# Notebook: a two-helix minibinder against a bacterial polyamine acetyltransferase

A phenylalanine caught the eye first. It sits in a loop of the target, between an asparagine and an aspartate, and offers a binder a greasy aromatic surface with polar neighbors. Close by are a pair of leucines, a proline and a stretch rich in glutamate, so the site asks for oily and positively charged side chains within a short distance of each other.

The target was spermidine/spermine N(1)-acetyltransferase from Bacteroidota, an enzyme that transfers acetyl groups to polyamines. Structures and outcomes alike were computed, with binding predicted from a model's own judgement of the interface; nothing was measured.

Target sequence: MMKLEIRKAELSDINNLAVLKQQVWISTYATEGLLDEFSRYVLSEYSVENVKMSIQNTDTMTLLASYNNCLIGCVEIILLPQRPIEEIEPCIEISTFYILEKFQNKGIGKKLLAECLKEIKRLNFDKIWLSVYYKNEKAIEFYSRQNFSHIGETDFVLGNDKHKNYIMIKNTEK

Starting binder, 68 residues: RRFRRDDEDFRRRMLRLARRVQRRLGRRFRRGDRDAEELYDEFMYAVDLMRRGNPDAYDALQELLAEL

The two are predicted to dock like this:
């Protein structure tokens, strides 16, 4: 029923991408409301300027999901990331995987991930990892259903708060 | 304009070289090779050079590729 298009991001998408990333980040972390440290982080990290630099960076790849030319989701890949934990083999990172709230639970995330995995396979990589906020139970359940496995934890420090993230990994061949 | 295109070509070649090293290094980890962690540190150092635009990155990655 929904006309979904998945394509690579272009410079014309930077405004919509910045707003999308800000909105989804806030929905994930600011569950009790906005703290100044949250706002400073979001406005800095997901500025239009930083989104532009990310799209122009050859070390990253961004795919968009749109419905009738309206952006509804994105996935961003870092090809040569720092390892999140020691002793795992080097592999590719999903650094961002965001779907607008009204478009969640409609199979869009699964389709966007499938297209992302096709691109990764074309590049001859067979493992991919991500970091997900440990309280984001819906996202963790989604990744588990997509055959990601929990292999460790890291901390994300923002201001005076420490936020725990789970590290989950998937073999793209399986 | 000319410089921008040349820089993009160079960055793409560097990325392809880094990915080749990355894949071979992954095989070392899967085999349990004792020196895999040391080679990983050298690889990430070379990637850092590449990201800063340091020309030493090319030689560092080529030496790693030859070793792997």
């Amino acid at each position: 029923m929904m006309k979904l298009e998945i394509r690579k991001a272009e410079l014309s998408d930077i405004n919509n991408l910045a707003v999308l990333k800000q909105q989804v980040w806030i929905s994930t972390y600011a569950t009790e409301g906005l703290l100044d440290e949250f706002s400073r982080y979001v406005l800095s990290e997901y500025s239009v300027e930083n989104v532009k630099m990310s799209i122009q960076n050859t070390d990253t790849m961004t795919l968009l999901a749109s419905y009738n030319n309206c952006l509804i989701g994105c996935v961003e890949i870092i090809l040569l990331p720092q390892r999140p934990i020691e002793e795992i083999e080097p592999c590719i990172e999903i650094s961002t995987f965001y779907i607008l709230e009204k478009f969640q639970n409609k199979g869009i995330g699964k389709k966007l991930l499938a297209e992302c995995l096709k691109e990764i396979k074309r590049l001859n990589f067979d493992k991919i990892w991500l970091s997900v906020y440990y309280k984001n139970e819906k996202a963790i359940e989604f990744y588990s259903r997509q055959n990601f496995s929990h292999i460790g934890e890291t901390d994300f420090v923002l201001g005076n708060d420490k936020h725990k993230n789970y590290i989950m990994i998937k073999n793209t061949e399986k | 304009r000319r410089f921008r295109r040349d820089d993009e070509d160079f960055r793409r070649r560097m990325l392809r070289l880094a990915r080749r090293v990355q894949r071979r290094l992954g095989r070392r980890f899967r085999r349990g090779d004792r020196d895999a962690e040391e080679l990983y540190d050298e690889f990430m150092y070379a990637v850092d050079l590449m990201r800063r635009g340091n020309p030493d990155a090319y030689d560092a990655l080529q030496e790693l590729l030859a070793e792997l």

The phenylalanine is Phe125, the leucines Leu79 and Leu80, the proline Pro90, and the acidic stretch runs from Glu86 to Glu89. In the starting model, the binder's helix 1 lay along all of these. Its helix 2 added Glu37, Tyr40, Met44, Val47 and Arg51, which reached Arg83, Gln82, Leu80 and Asp59 of the target, among others. This design was the first incumbent. Each mutant below was built on the incumbent of its moment.

## 1. R23I and V47T

Carrying R23I (helix 1) and V47T (helix 2), the binder was predicted to be impaired in binding relative to the incumbent, which stayed in place. Binder Arg23 had lain against target Asn124 and Phe125, and Ile23 did the same. Val47 had packed against target Leu80, but Thr47 held no lasting contact. A polar hydroxyl probably suits that leucine less than valine's methyl does, though the paired mutations leave the blame unassigned.

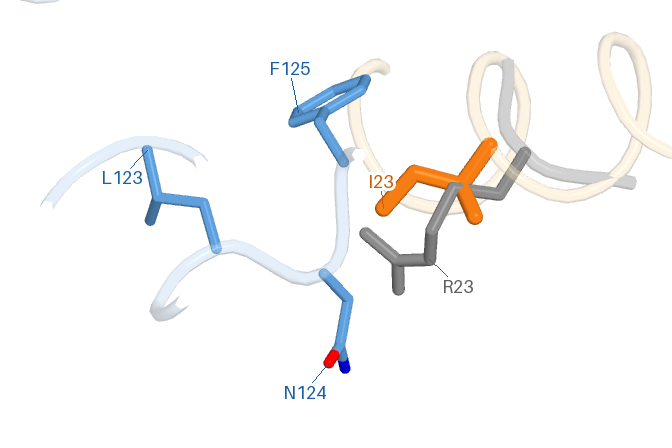
R23I beside target Leu123, Asn124 and Phe125, with the old side chain gray, the new one orange and the target blue. Dashes in these pictures mark polar contacts in a single prediction; a bond that most other predictions lack is treated as absent in the text.

## 2. A18T

With A18T, in the middle of helix 1, the complex with the target was predicted to form far less readily, and the incumbent was kept. Ala18 had rested its single methyl against target Leu80. For the mutant the model settled on no trustworthy pose, so Thr18's contacts could not be read. The likely reason is size: threonine is bulkier than alanine at a point where the helix runs close to the target.

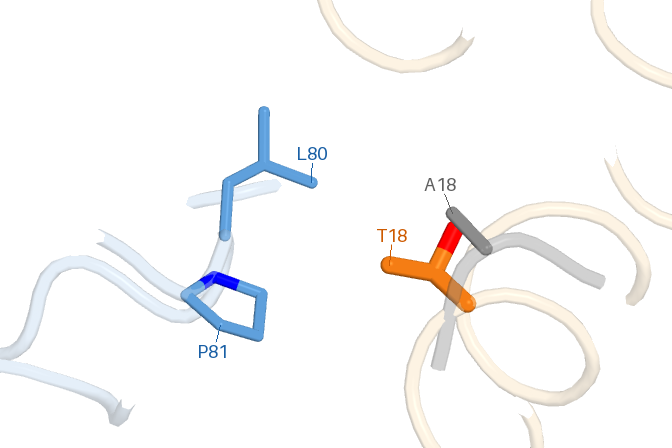
A18T beside target Leu80 and Pro81.

## 3. L25M

As a result of L25M, on helix 1, predicted affinity decreased, and the incumbent remained. Leu25 had packed against target Pro90, and Met25 did too, so the contact at the mutated position does not explain the loss. The changes lay elsewhere. Binder Arg23 let go of target Asn124, and binder Glu37 came near target Glu86. Those two negative charges would repel, which may account for part of the cost.

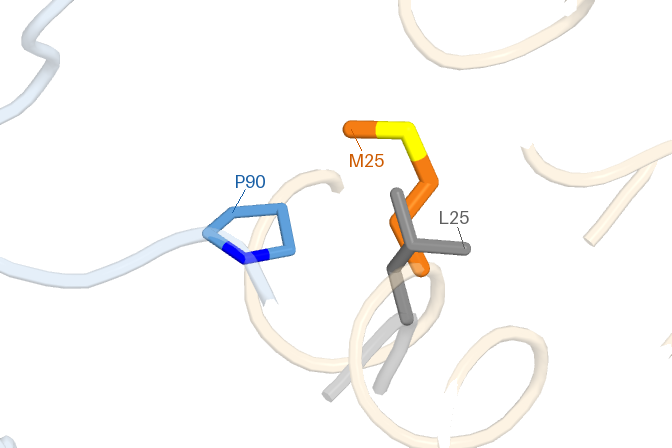
L25M beside target Pro90.

## 4. Q22F and R51V

Carrying Q22F (helix 1) and R51V (helix 2), the binder was predicted to be severely impaired in binding relative to the incumbent, which was retained. Gln22 had made a side-chain hydrogen bond to the backbone of target Leu79 while lying against Pro90 and Phe125. Arg51 had formed a salt bridge with target Asp59 and a hydrogen bond to the backbone of Leu80. The mutant gave no reliable pose. Valine cannot replace arginine's charge, but this pair alone could not show which mutation did the harm.

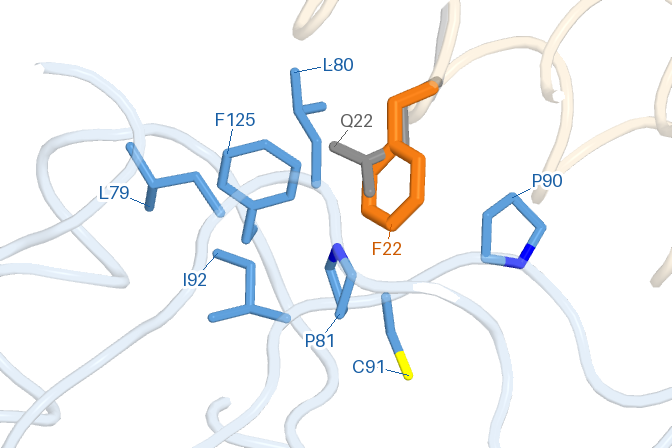
Q22F laid onto the incumbent's pose, near target Leu79, Leu80, Pro81, Pro90, Cys91, Ile92 and Phe125.

## 5. R30L

With R30L, further along helix 1, the complex was predicted to form less readily, and the incumbent stood. Arg30 had packed against target Glu89 and formed a salt bridge with it, whereas Leu30 only grazed that residue. Binder Arg19 picked up target Leu123, including a hydrogen bond to its backbone, while Arg23 lost Phe125. The inference is simple: an uncharged leucine cannot answer the negative charge of Glu89.

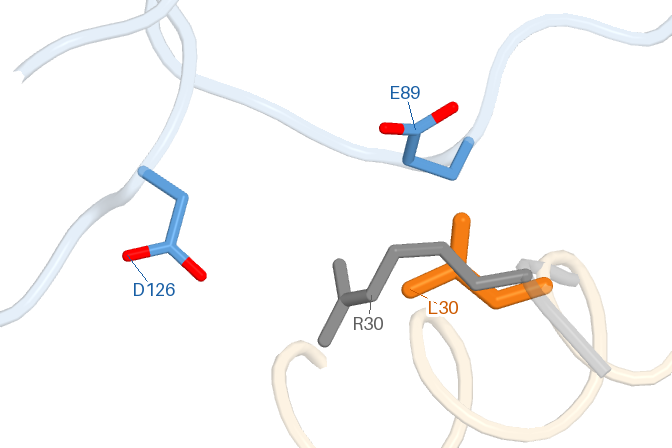
R30L beside target Glu89 and Asp126.

## 6. Q22Y

As a result of Q22Y, predicted affinity fell sharply, and the incumbent was unchanged. This mutation stood alone, so the loss belonged to position 22. Gln22's hydrogen bond to the backbone of target Leu79, and its packing against Pro90 and Phe125, had no readable replacement, because the model could not place the mutant with confidence. A large, rigid ring probably fits poorly here, a reading that would also cover phenylalanine.

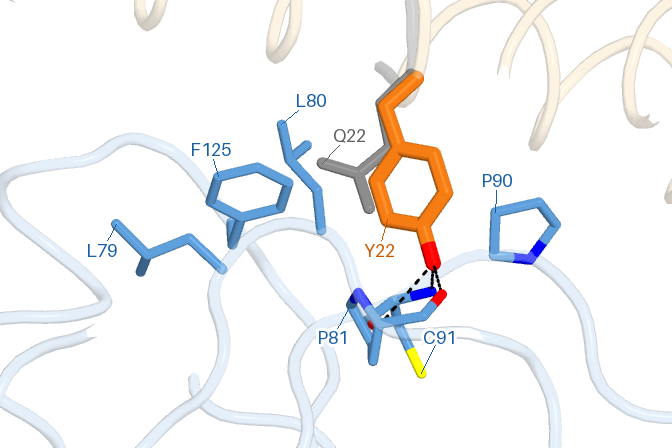
Q22Y beside target Leu79, Leu80, Pro81, Pro90, Cys91 and Phe125.

## 7. A18L and R23G

Carrying A18L and R23G, both on helix 1, the binder was predicted to be strongly impaired in binding relative to the incumbent, which was kept. Ala18 had touched target Leu80, and Arg23 had lain against Asn124 and Phe125. No dependable pose emerged for the mutant. Leucine, like threonine before it, is larger than alanine, so crowding at position 18 is a fair suspicion. Glycine also stripped away the whole side chain at 23, and the two effects were not separated.

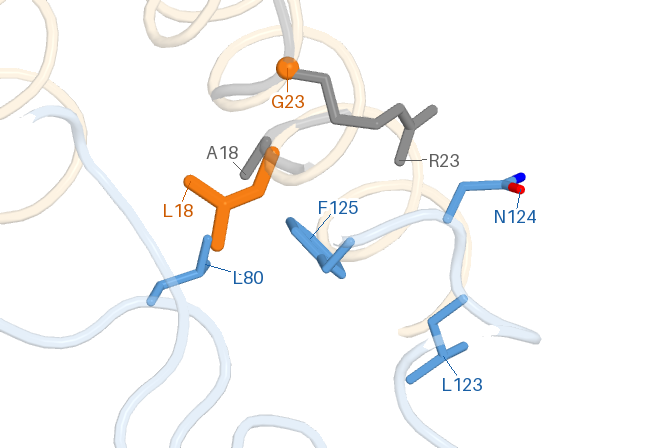
R23G and A18L laid onto the incumbent's pose, near target Leu80, Leu123, Asn124 and Phe125.

## 8. R12S

With R12S, near the start of helix 1, the complex was predicted to form about as readily, and the incumbent was not replaced. Arg12 had held no lasting contact with the target, and neither did Ser12. Even the loss of a positive charge and most of a long side chain changed little, presumably because the residue took no real part in the interface.

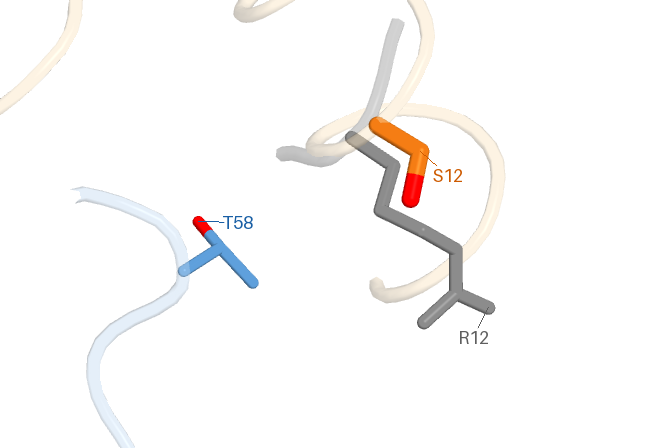
R12S beside target Thr58.

## 9. Q22M and G26A

As a result of Q22M and G26A, both on helix 1, predicted affinity increased, and this double mutant became the incumbent. Met22 gave up the glutamine's hydrogen bond to the backbone of target Leu79. In return it packed against Leu80 and Cys91 as well as Pro90 and Phe125. Gly26 had only brushed target Glu89 and Pro90, while Ala26 packed against both. Binder Phe29 also reached Glu87. A flexible, greasy side chain at 22 probably suits this oily patch, but the gain was shared between two mutations.

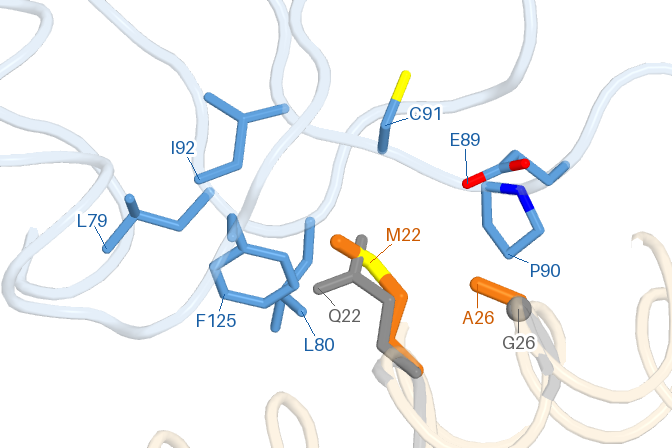
Q22M and G26A beside target Leu79, Leu80, Glu89, Pro90, Cys91, Ile92 and Phe125.

## 10. R4K

Carrying R4K, in the loop before helix 1, the binder was predicted to be essentially unchanged in binding relative to the incumbent, which kept its place. Neither Arg4 nor Lys4 held a lasting contact with the target. The swap also preserved the positive charge, so little difference would be expected.

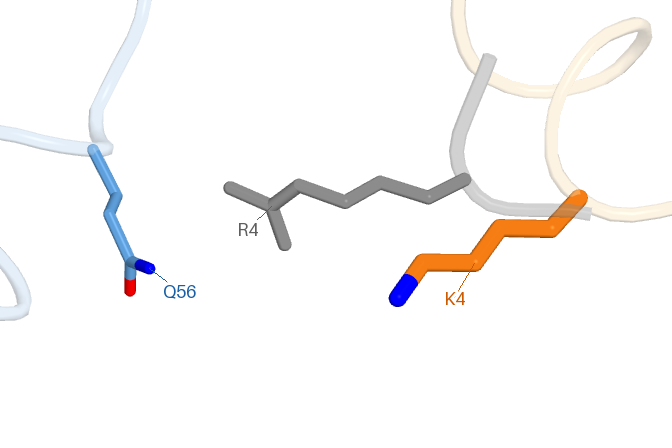
R4K beside target Gln56.

## 11. R19A and M44L

With R19A (helix 1) and M44L (helix 2), the complex was predicted to form less readily, so the incumbent carried on. Arg19 had packed against target Phe125; Ala19 met Phe125 and Asn124. Position 44 lay against target Gln82 before and after. Elsewhere, binder Met50 gained Leu80, but Leu25 and Ala26 lost Pro90, Phe29 lost Glu87, and Arg30 came near the like charge of Lys127. Weaker packing around Pro90 probably mattered, though neither mutation can be singled out.

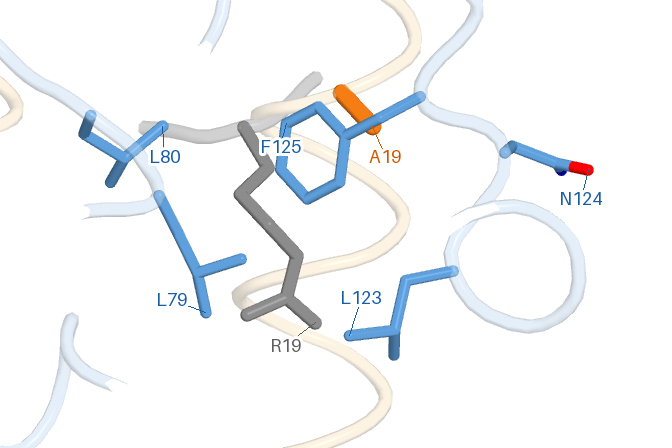
R19A beside target Leu79, Leu80, Leu123, Asn124 and Phe125.

## 12. E37A

As a result of E37A, on helix 2, predicted affinity decreased, and the incumbent held. Glu37 had formed a salt bridge with target Arg83, and its side chain had hydrogen-bonded to the backbone of Glu87 and packed there. Ala37 merely grazed Arg83. Binder Asp41 took up a salt bridge with Arg83, and Arg23 gained a hydrogen bond to the backbone of Leu123. Against that, Tyr40 lost its hydrogen bond to the backbone of Arg83, Ala26 lost Glu89, and Arg30 drew near Lys127. Losing the carboxylate at 37 probably cost more than Asp41 recovered.

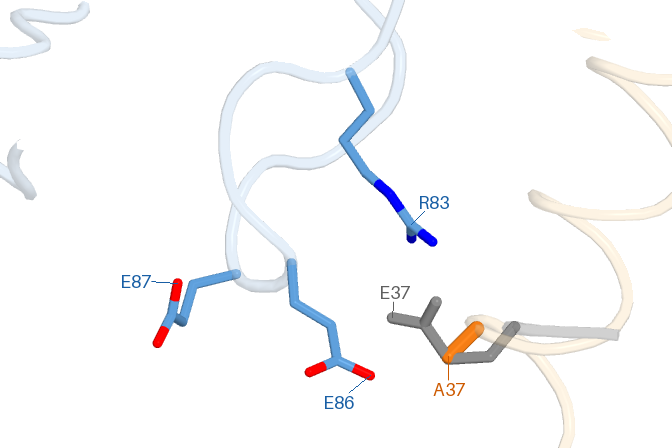
E37A beside target Arg83, Glu86 and Glu87.

## 13. E37D

Carrying E37D, the binder was predicted to be impaired in binding relative to the incumbent, which again remained. Asp37 kept the salt bridge with target Arg83 but lost the hydrogen bond to the backbone of Glu87 and the packing there. Aspartate has the same charge on a shorter side chain, so the likely lesson is one of length: charge alone did not do all of glutamate's work.

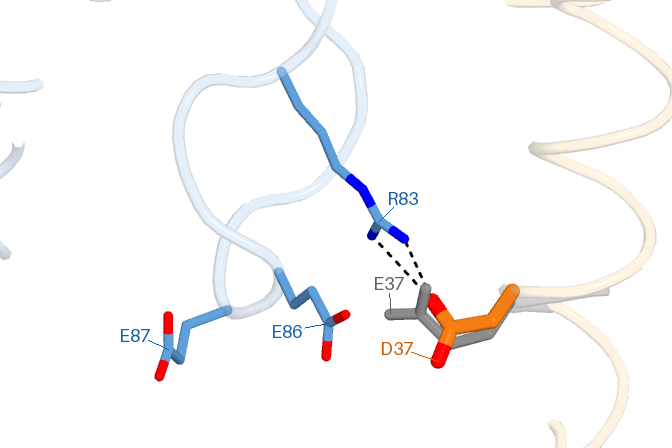
E37D beside target Arg83, Glu86 and Glu87.

## 14. R19L

With R19L, the complex was predicted to form more readily, and this mutant became the incumbent, still carrying Met22 and Ala26. Arg19 had packed against target Phe125 alone. Leu19 kept that contact and added Leu79 and Leu80. Binder Arg30 did end up near the like charge of target Lys127, evidently a tolerable price. A greasy side chain long enough to reach both leucines probably suits this spot better than arginine, and the mutation stood alone.

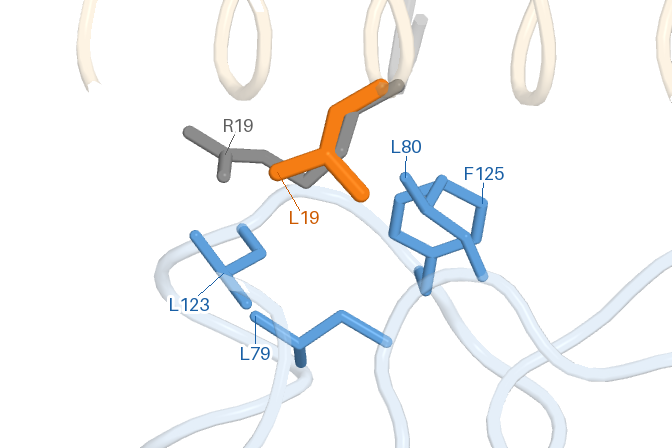
R19L beside target Leu79, Leu80, Leu123 and Phe125.

## 15. F29K and R30F

As a result of F29K and R30F, neighbors on helix 1, predicted affinity decreased, and the incumbent stayed. Phe29 had packed against target Arg83, Glu87, Ile88, Glu89 and Pro90. Arg30 had made salt bridges with Glu89 and Asp126. Lys29 and Phe30 held no lasting contact at all. Binder Leu25 also lost Pro90, and Glu37 lost its hold on Glu87. Phenylalanine cannot supply arginine's charge, which probably contributed, but the two mutations were not tested apart.

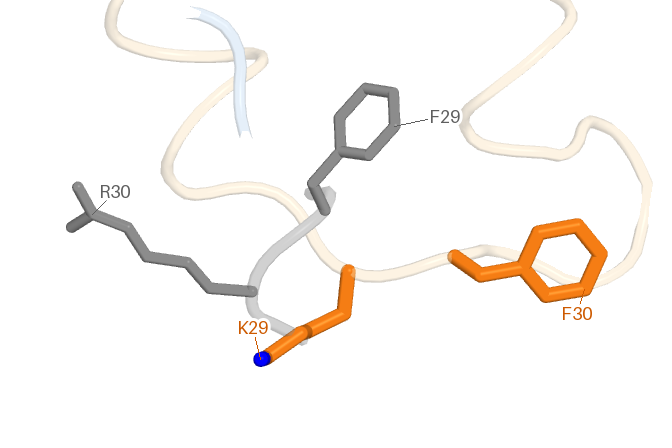
F29K and R30F, with the old binder laid onto the new pose and no target residue close enough to be drawn.

## 16. M44R

Carrying M44R, on helix 2, the binder was predicted to be severely impaired in binding relative to the incumbent, which was kept. Met44 had packed against target Gln82. With Arg44 the model reached no pose worth reading. Arginine puts a positive charge where a greasy side chain had been, a plausible cause, yet the single contact with Gln82 does not explain so large a drop.

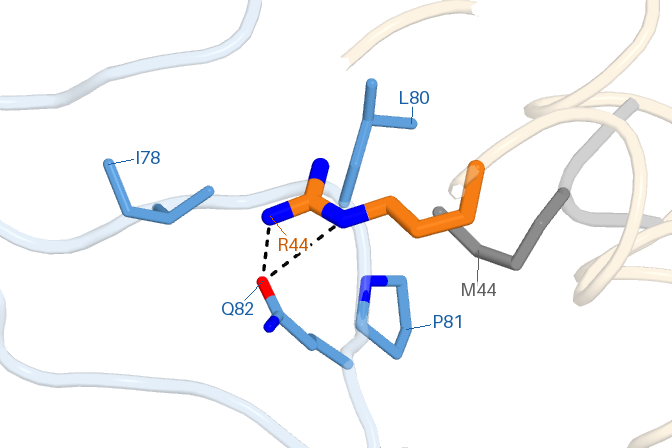
M44R beside target Ile78, Leu80, Pro81 and Gln82.

## 17. R11Q

With R11Q, early in helix 1, the complex was predicted to form about as readily, and the incumbent did not change. Arg11 had skimmed target Thr58, and Gln11 did no more. With so faint a contact on either side of the swap, the lost charge probably had nothing to act on.

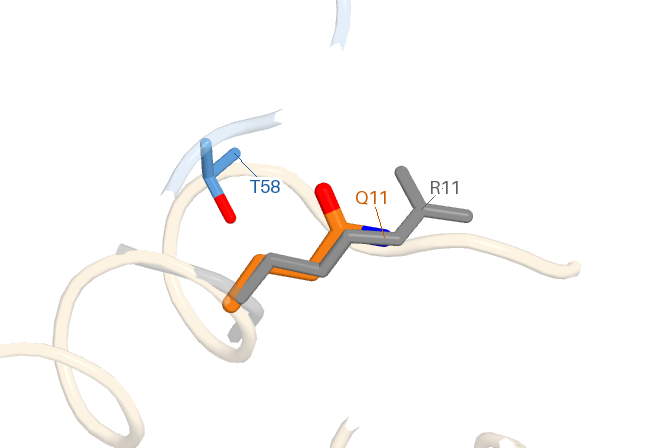
R11Q beside target Thr58.

## 18. R4D and D9E

As a result of R4D (the leading loop) and D9E (helix 1), predicted affinity held at about the same level, and the incumbent was retained. None of the side chains, old or new, kept a lasting contact with the target. D9E preserved a negative charge, while R4D reversed a positive one, apparently too far from the interface to matter.

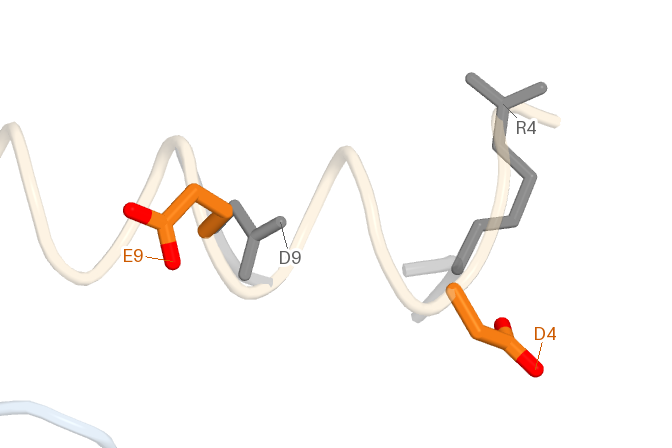
R4D and D9E, with no target residue close enough to be drawn.

## The best design

The overall best was the R19L mutant, which combined Q22M, G26A and R19L. It was predicted to bind far better than the starting design, with a confidently modelled interface.

Final binder: RRFRRDDEDFRRRMLRLALRVMRRLARRFRRGDRDAEELYDEFMYAVDLMRRGNPDAYDALQELLAEL

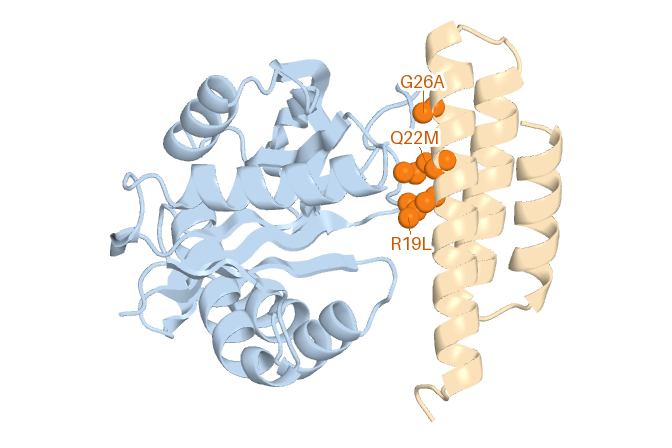
The whole final complex, target pale blue and binder pale orange, with side chains that differ from the start as orange spheres.

## What this target wants from a binder

The predictions favor a greasy stripe along helix 1, facing target Leu79, Leu80, Pro90 and Phe125. Position 19 wants leucine rather than arginine; alanine there came out worse, but only alongside M44L. Position 22 favors flexible methionine, with the doubt that it arrived together with G26A. Tyrosine there is to be avoided, and probably phenylalanine too. Position 18 should stay small: threonine failed in the model alone, and leucine failed alongside R23G. Position 25 prefers leucine to methionine, for reasons the contacts leave unclear.

Around this stripe, charge has to be matched. Position 30 favors arginine, facing target Glu89 and Asp126. Position 37 favors glutamate, whose length and charge together serve Arg83 and the backbone of Glu87; neither alanine nor aspartate was predicted to do as well. Phe29 looks worth keeping for its broad packing, although it was only changed together with Arg30.

On helix 2, position 44 should not become arginine. Val47 and Arg51 make sensible contacts with Leu80 and Asp59, but each was changed only in company, so their separate worth remains open. Positions 4, 9, 11 and 12 lie at or beyond the edge of the interface, and the predictions give little reason to spend mutations there.